Biochemist: A cysteine stands out among the mostly helical residues of this site. The target is the NIF system FeS cluster assembly NifU C-terminal domain-containing protein, or possibly one domain of it: MEQKIKEALEQIRPILQRDGGDIEFVDLTDDTVHVRLQGHCAGCPGARMTIKGVVERVIQESCGETFTVEAVD

The starting design is a 90-residue minibinder: SELELDLPDEGLRIRYDEDEGTAYVEVDGEEHELSEEESDFMRDILRKIRNREPLSSENIRELTRILRKEPGLRKRMVKILIAIYRKMFQ

Predicted complex (target, then binder):
């Protein structure tokens, strides 16, 4: 399961990297995926909220509807 | 007076006619009218995208629900969501 989550995140990373950001898998606890946003997208609260929602939907589409995503510092 | 999201690489164009209060989804050149409730939601989403306002998880979930009704979009959903993010935040 963790591997499928990492694979889903790889679909998103190139787009963030183009804009000087990145996303890092931290851990999976129960149904909550913890990620860390890096660089440019980490410094903008609006971007953080939107990318969190996008990442969450991508993981739900790929891995299961019960997953949620939380960004950590 | 029209709000629009054009994602030609994904074969998707969404527009909202402010005079009619109706949103339309065009998939691979074929346009479909949304219901009144779906049109009101889409108006709000298109305004947020134009204004570069954040989309909540609830916004994205409901947008996905509406777009998944189109058979051709279901397999493109991840790419569509990423393209929307790109439009909003460069």
């Amino acid at each position: 399961m963790e591997q499928k989550i990492k694979e889903a995140l790889e679909q998103i990373r190139p787009i963030l990297q183009r804009d000087g950001g990145d996303i890092e898998f931290v851990d999976l606890t129960d149904d909550t995926v913890h990620v860390r946003l890096q660089g440019h997208c980490a410094g903008c609260p609006g971007a953080r909220m939107t990318i969190k929602g996008v990442v969450e939907r991508v993981i739900q589409e790929s891995c299961g509807e019960t997953f949620t995503v939380e960004a950590v510092d | 007076s029209e709000l629009e999201l054009d994602l030609p690489d994904e074969g998707l164009r969404i527009r909202y006619d402010e005079d009619e209060g109706t949103a339309y989804v065009e998939v691979d050149g074929e346009e479909h009218e949304l219901s009144e409730e779906e049109s009101d939601f889409m108006r709000d989403i298109l305004r947020k995208i134009r204004n570069r306002e954040p989309l909540s998880s609830e916004n994205i979930r409901e947008l996905t629900r509406i777009l998944r009704k189109e058979p051709g979009l279901r397999k493109r959903m991840v790419k569509i969501l990423i393209a929307i993010y790109r439009k909003m935040f460069q």

How do we judge its mutations?

Structural biologist: Each candidate is built on the incumbent, the best design so far, and compared with it. All structures and binding effects here are computed predictions, not measurements.

Biochemist: What does P54G+R86E do?

Structural biologist: It is predicted to bind far better and becomes the incumbent. On binder helix 3, R86 lies against target I15 but near the similarly positive R18; glutamate turns that likely repulsion into a salt bridge. In the binder loop, G54 only grazes target G46 and M49, where proline rested. Either mutation could contribute.

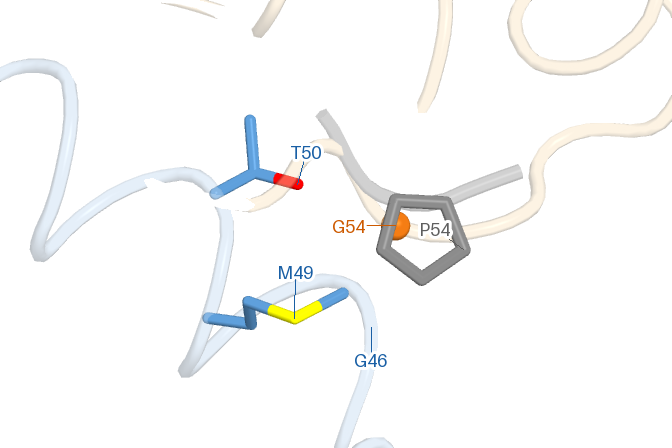
P54G beside target G46, M49 and T50, with the old side chain gray, the new orange and the target's residues blue. Throughout, dashed lines are the polar contacts of just the one model drawn; the description keeps to bonds found in a majority of the models.

Biochemist: And L55S+S56Y, in that loop?

Structural biologist: The pair underperforms badly in silico. Binder position 55 loses its backbone hydrogen bond to target T50, position 56 leaves target M49 for G53 and V54, and the binder shifts. Accommodating the ring may pull the loop off its anchor.

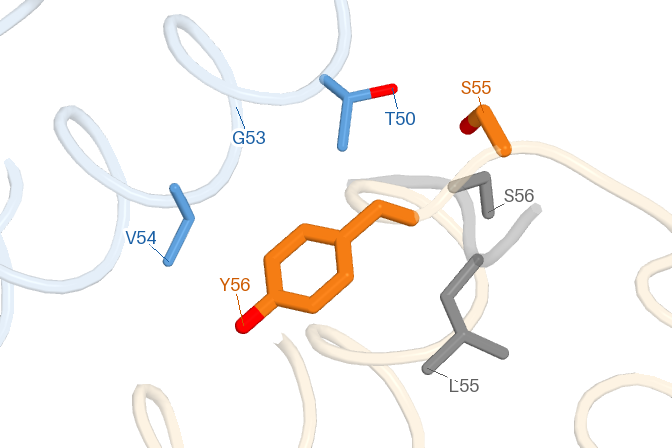
L55S+S56Y near target T50, G53 and V54, with the old binder overlaid on the new pose.

Biochemist: What about F89M+Q90F, at the binder's tail?

Structural biologist: It is predicted to bind worse. F89 covers target G46, A47 and T50, whereas methionine meets H40 and A47. Phenylalanine cannot replace Q90's hydrogen bonds to target D19 and the I15 backbone, so both packing and polar contacts probably suffer.

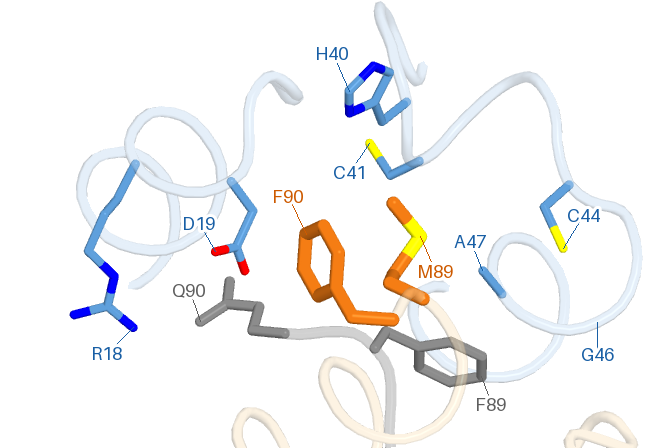
F89M+Q90F with target D19, H40, G46 and A47.

Biochemist: How does I60W+Q90Y fare?

Structural biologist: Predicted binding is about unchanged, so the incumbent stays. On binder helix 2, I60 meets target G53; tryptophan extends to T50, V54 and R57 and hydrogen-bonds to the T50 backbone. Y90, however, lets go of the target. Gain and loss may cancel.

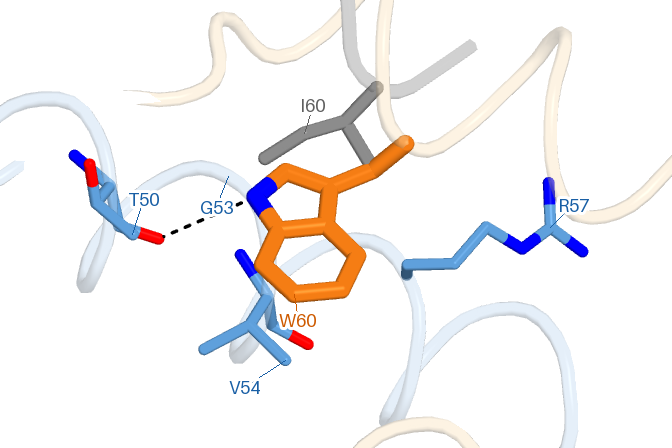
I60W with target T50, G53, V54 and R57.

Biochemist: And I60F+L81Y?

Structural biologist: It roughly ties with the incumbent in silico and is not kept. F60 spreads from target G53 to T50, V54 and R57. On binder helix 3, Y81 retains leucine's contacts with target V54 and R57 and adds hydrogen bonds to R57 and E61. These extra contacts don't explain the tie.

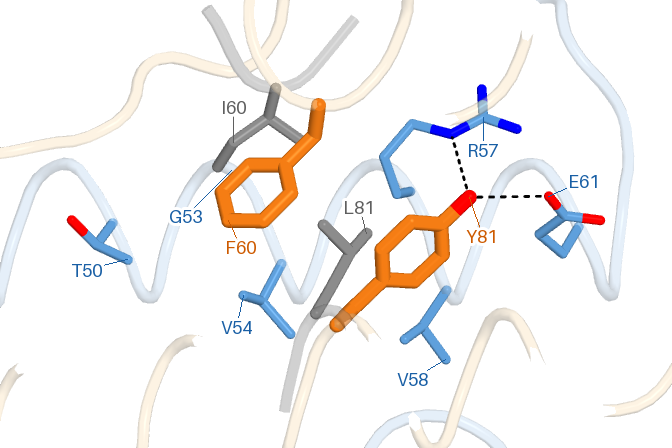
I60F+L81Y with target G53, V54, R57 and E61.

Biochemist: What happens with G54P+F89L?

Structural biologist: It is predicted to weaken binding greatly. Proline returns to target G46 and M49, while L89 abandons target G46, A47 and T50 for D19. A flat ring plausibly covers small glycine and alanine residues better than branched leucine does, though the proline may also cost something.

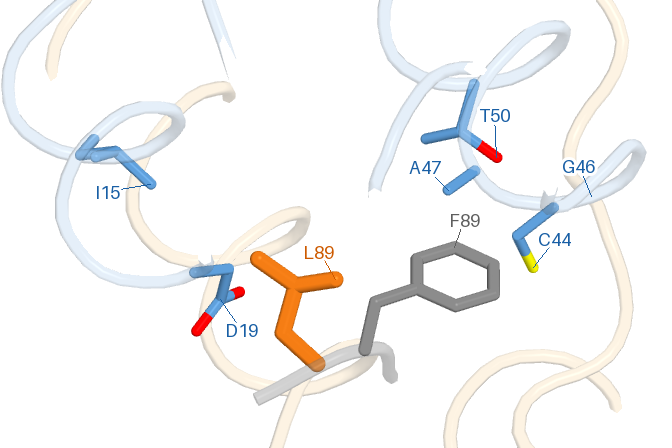
F89L with target D19, G46, A47 and T50.

Biochemist: And L55P+F89L?

Structural biologist: This too is predicted to bind far worse. P55 loses the backbone hydrogen bond to target T50, consistent with proline lacking an amide hydrogen. L89 keeps target A47 and reaches D19, but gives up G46 and T50.

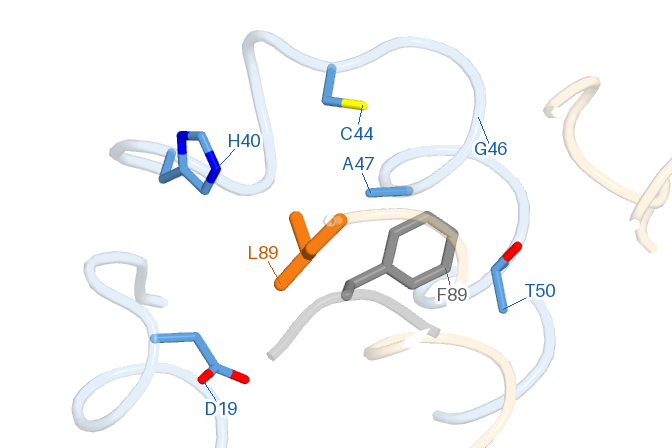
F89L near target D19, H40, G46 and A47.

Biochemist: How about S57Y+F89L?

Structural biologist: It underperforms by a wide margin in silico. On binder helix 2, Y57 trades serine's hydrogen bond to target K52 for bonds to E56 and Q60. L89 again moves to target D19, and the new polar contacts apparently cannot make up for the lost packing.

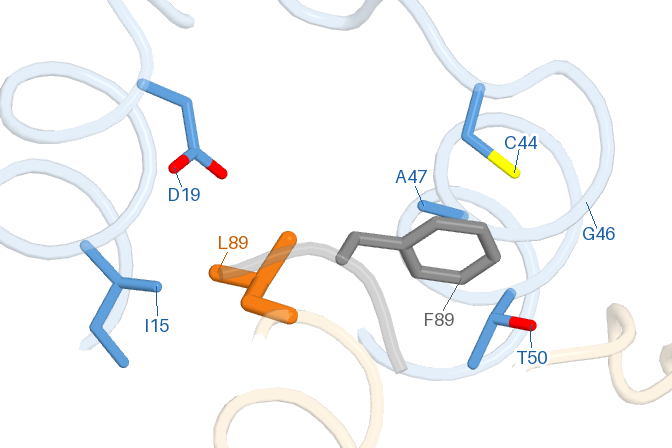
F89L among target I15, D19, A47 and T50.

Biochemist: What does L81F+Y85V+F89N do to binder helix 3?

Structural biologist: That candidate is predicted to bind worse. Y85 spans target I15, L16, A47, T50 and I51, but the shorter valine misses I15 and L16. N89 only brushes the target, F81 keeps target V54 without R57, and the binder repositions. Removing the rings at 85 and 89 is a plausible cause, but it is not isolated.

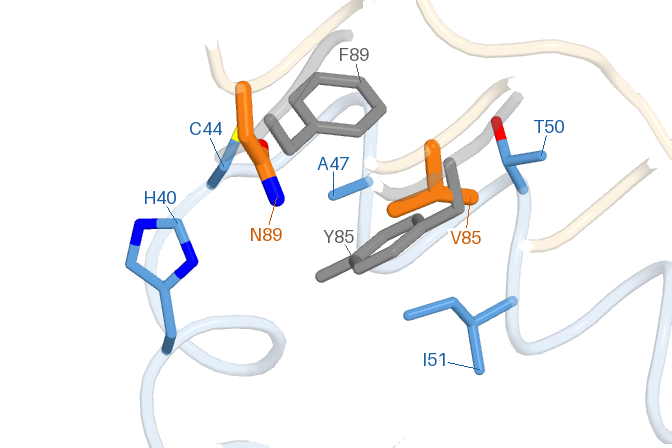
Y85V+F89N near target A47, T50 and I51, with the old binder overlaid on the new pose.

Biochemist: And L55I+Q90A?

Structural biologist: It is predicted to bind about equally well, and the incumbent stands. I55 preserves the backbone bond to target T50 and adds packing there, while A90 loses glutamine's hydrogen bonds. Either those bonds matter little or the isoleucine compensates.

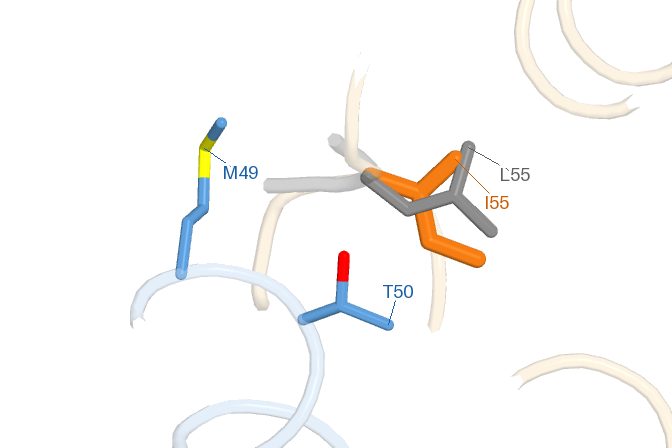
L55I beside target M49 and T50.

Biochemist: What comes of L55Y+I82W+Q90K?

Structural biologist: Together they are predicted to weaken binding sharply. Y55 keeps the bond to target T50, and K90 replaces glutamine's hydrogen bonds with a salt bridge to target D19. On binder helix 3, I82 sits against target I12 and I15; tryptophan also reaches L16, I51 and V54. The contacts alone don't explain the drop, though the large ring may crowd this hydrophobic patch.

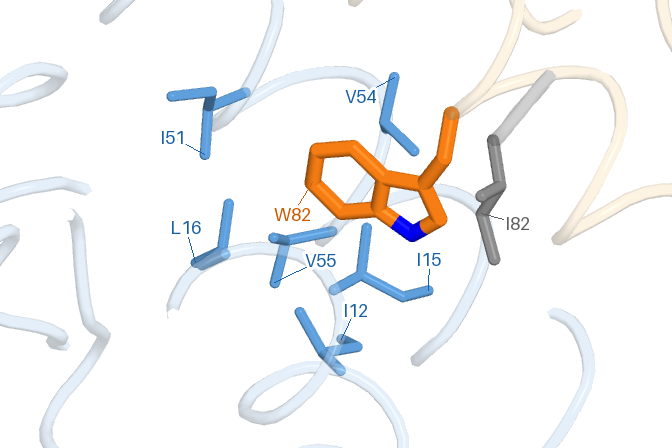
I82W among target I12, I15, L16, I51 and V54.

Biochemist: And T64I+E70Y+F89L?

Structural biologist: It underperforms in silico. Position 64 on binder helix 2 meets target R57 either way, and loop position 70 has no lasting contact before or after. L89 holds target A47 but exchanges G46 and T50 for D19 and H40. Its recurrence with different partners strengthens the inference that phenylalanine belongs here.

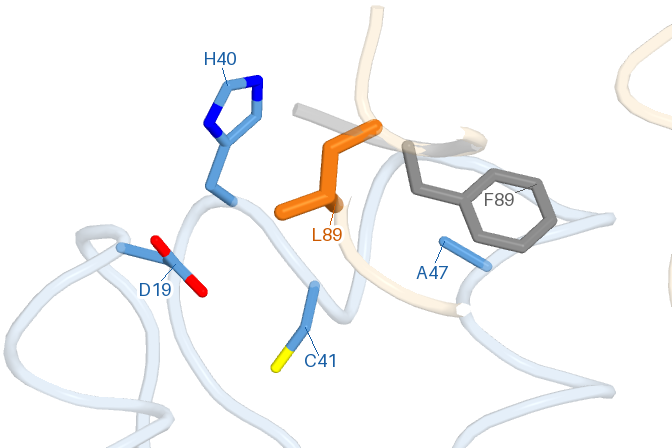
F89L near target D19, H40, C41 and A47, with the old binder overlaid on the new pose.

Biochemist: How does I60F+L81F do?

Structural biologist: It is predicted to bind better, and both mutations carry forward. F60 covers target T50 and V54 as well as G53, whose lack of a side chain leaves room for a ring. F81 keeps leucine's partners, target V54 and R57. The tied I60F+L81Y candidate differs only by a hydroxyl, whose hydrogen bonds may not repay the cost of shedding water.

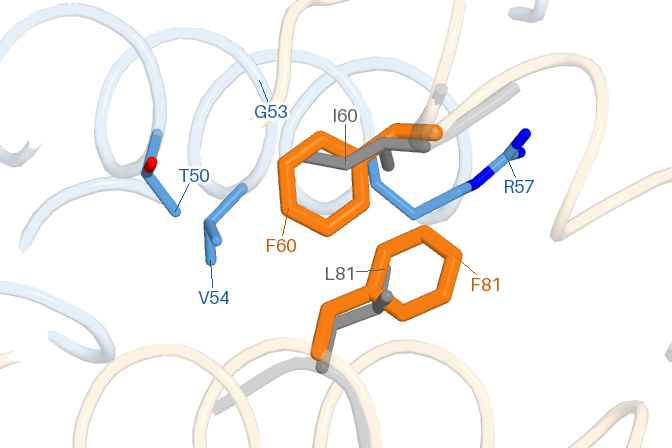
I60F+L81F with target T50, G53, V54 and R57.

Biochemist: What about I82M+Y85F?

Structural biologist: Against the new incumbent, it is predicted to bind far worse. M82 keeps target I15 but leaves I12 for L16 and V54. F85 loses target I15 and L16 and picks up the cysteine, C41. Both mutations look conservative, yet together they seem to disturb how helix 3 sits on the hydrophobic patch.

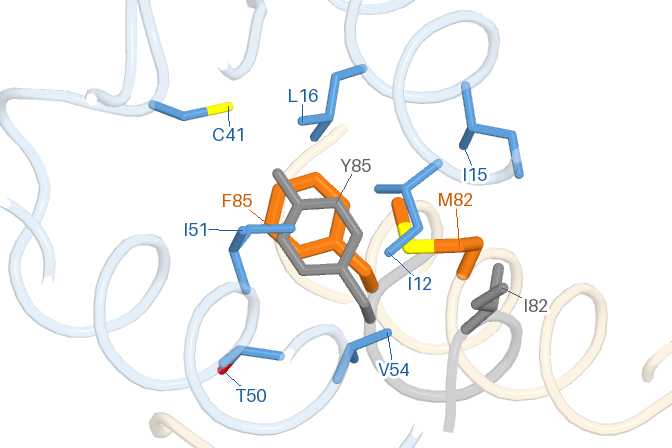
I82M+Y85F with target I12, I15, L16, C41 and V54.

Biochemist: And R76K+M77L+E86Q, all on binder helix 3?

Structural biologist: It outperforms the incumbent in silico and replaces it. Position 76 stays clear of the target, L77 gives up methionine's contact with target R57 and skims E61, and Q86 loses the salt bridge to target R18. The contacts don't explain the gain, but that bridge appears dispensable. Perhaps the useful part of R86E is simply removing arginine.

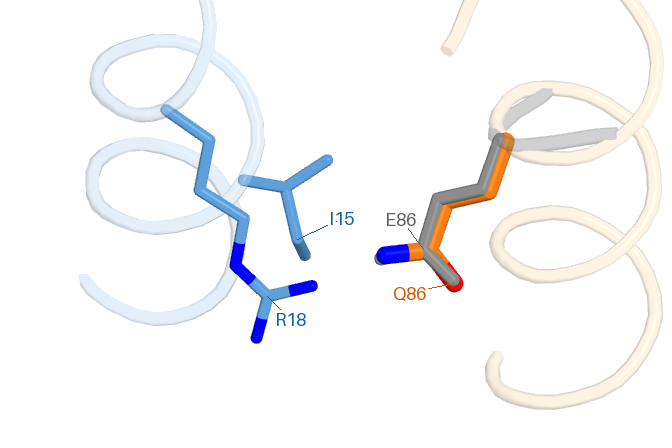
E86Q beside target I15 and R18.

Biochemist: What does T64Y+V78E+F81Y give?

Structural biologist: It is predicted to weaken binding substantially. Y64 leans more firmly on target R57, and Y81 keeps target V54 and R57. Binder V78, on helix 3, nestles against target R57, V58 and E61; glutamate loses R57 and hydrogen-bonds to S62. Putting a negative charge beside the target's nonpolar V58 and acidic E61 is probably costly, and the hydroxyl at 81 may contribute.

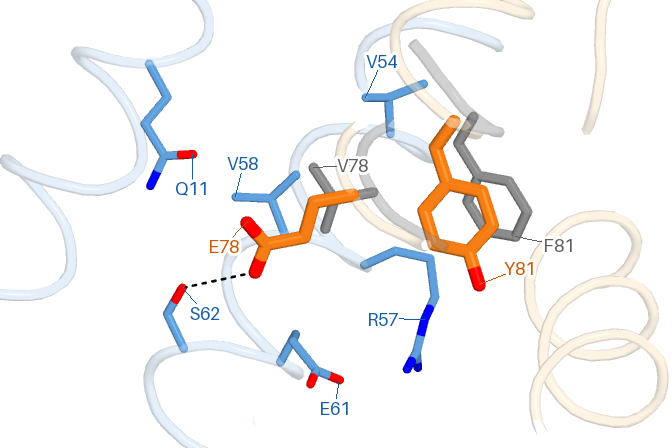
V78E+F81Y with target V54, R57, V58, E61 and S62.

Biochemist: And L77I+F81R?

Structural biologist: The pair underperforms heavily in silico. I77 loses leucine's faint contact with target E61. R81 still lies against target V54 and R57 and gains a salt bridge to E61, but brings positive charge close to R57. Repulsion and the missing ring may outweigh the bridge.

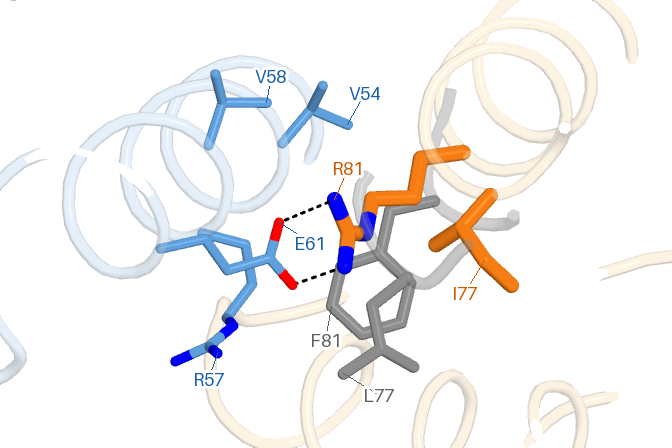
L77I+F81R with target V54, R57, V58 and E61.

Biochemist: How about S57A+I82F?

Structural biologist: It is predicted to bind far worse. Binder position 57 makes only glancing contact either way. F82 adds target V54 to I12 and I15, but binder Y85 loses target I15, and binder V78 loses target R57 and E61. As with tryptophan and methionine, a longer reach at 82 may dislodge its neighbors.

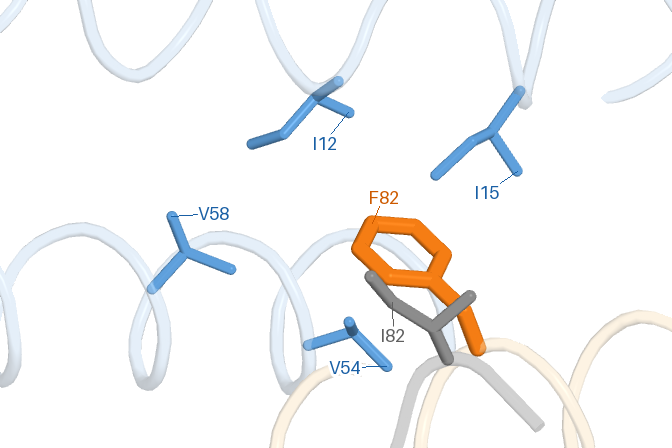
I82F among target I12, I15, V54 and V58.

Biochemist: Which design comes out best overall?

Structural biologist: The incumbent carrying P54G+I60F+R76K+M77L+L81F+E86Q, where position 86 begins as arginine and passes through glutamate. It is predicted to bind far better than the start, with a confidently modelled interface. Its sequence is: SELELDLPDEGLRIRYDEDEGTAYVEVDGEEHELSEEESDFMRDILRKIRNREGLSSENFRELTRILRKEPGLRKKLVKIFIAIYQKMFQ

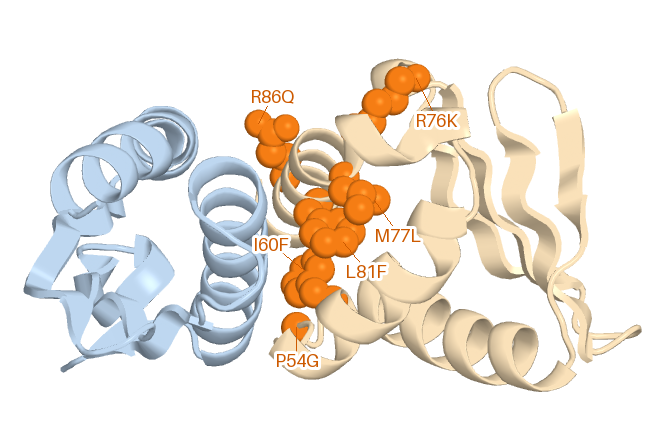
The final complex, with the target pale blue, the binder pale orange and side chains that differ from the start as orange spheres.

Biochemist: So what does this target want from a binder?

Structural biologist: The predictions favor a closely fitted hydrophobic face, although grouped mutations leave individual roles inferred. They favor binder rings over the target's small residues, with F60 at target G53 and F89 at target G46 and A47. Binder F81 covers target V54 and R57, and binder Y85 reaches from target I15 to I51. Compact branched side chains suit binder positions 78 and 82, facing target V58 and I12 respectively. Binder position 55 should keep its backbone bond to target T50, as leucine and isoleucine do, and neutral glutamine serves at 86.

They disfavor positive charge near target R18 or R57, an acid at binder 78, extra bulk at 82, serine or proline at 55, and losing the ring at 89. Added contacts alone are a poor guide to predicted binding, especially when they displace existing ones.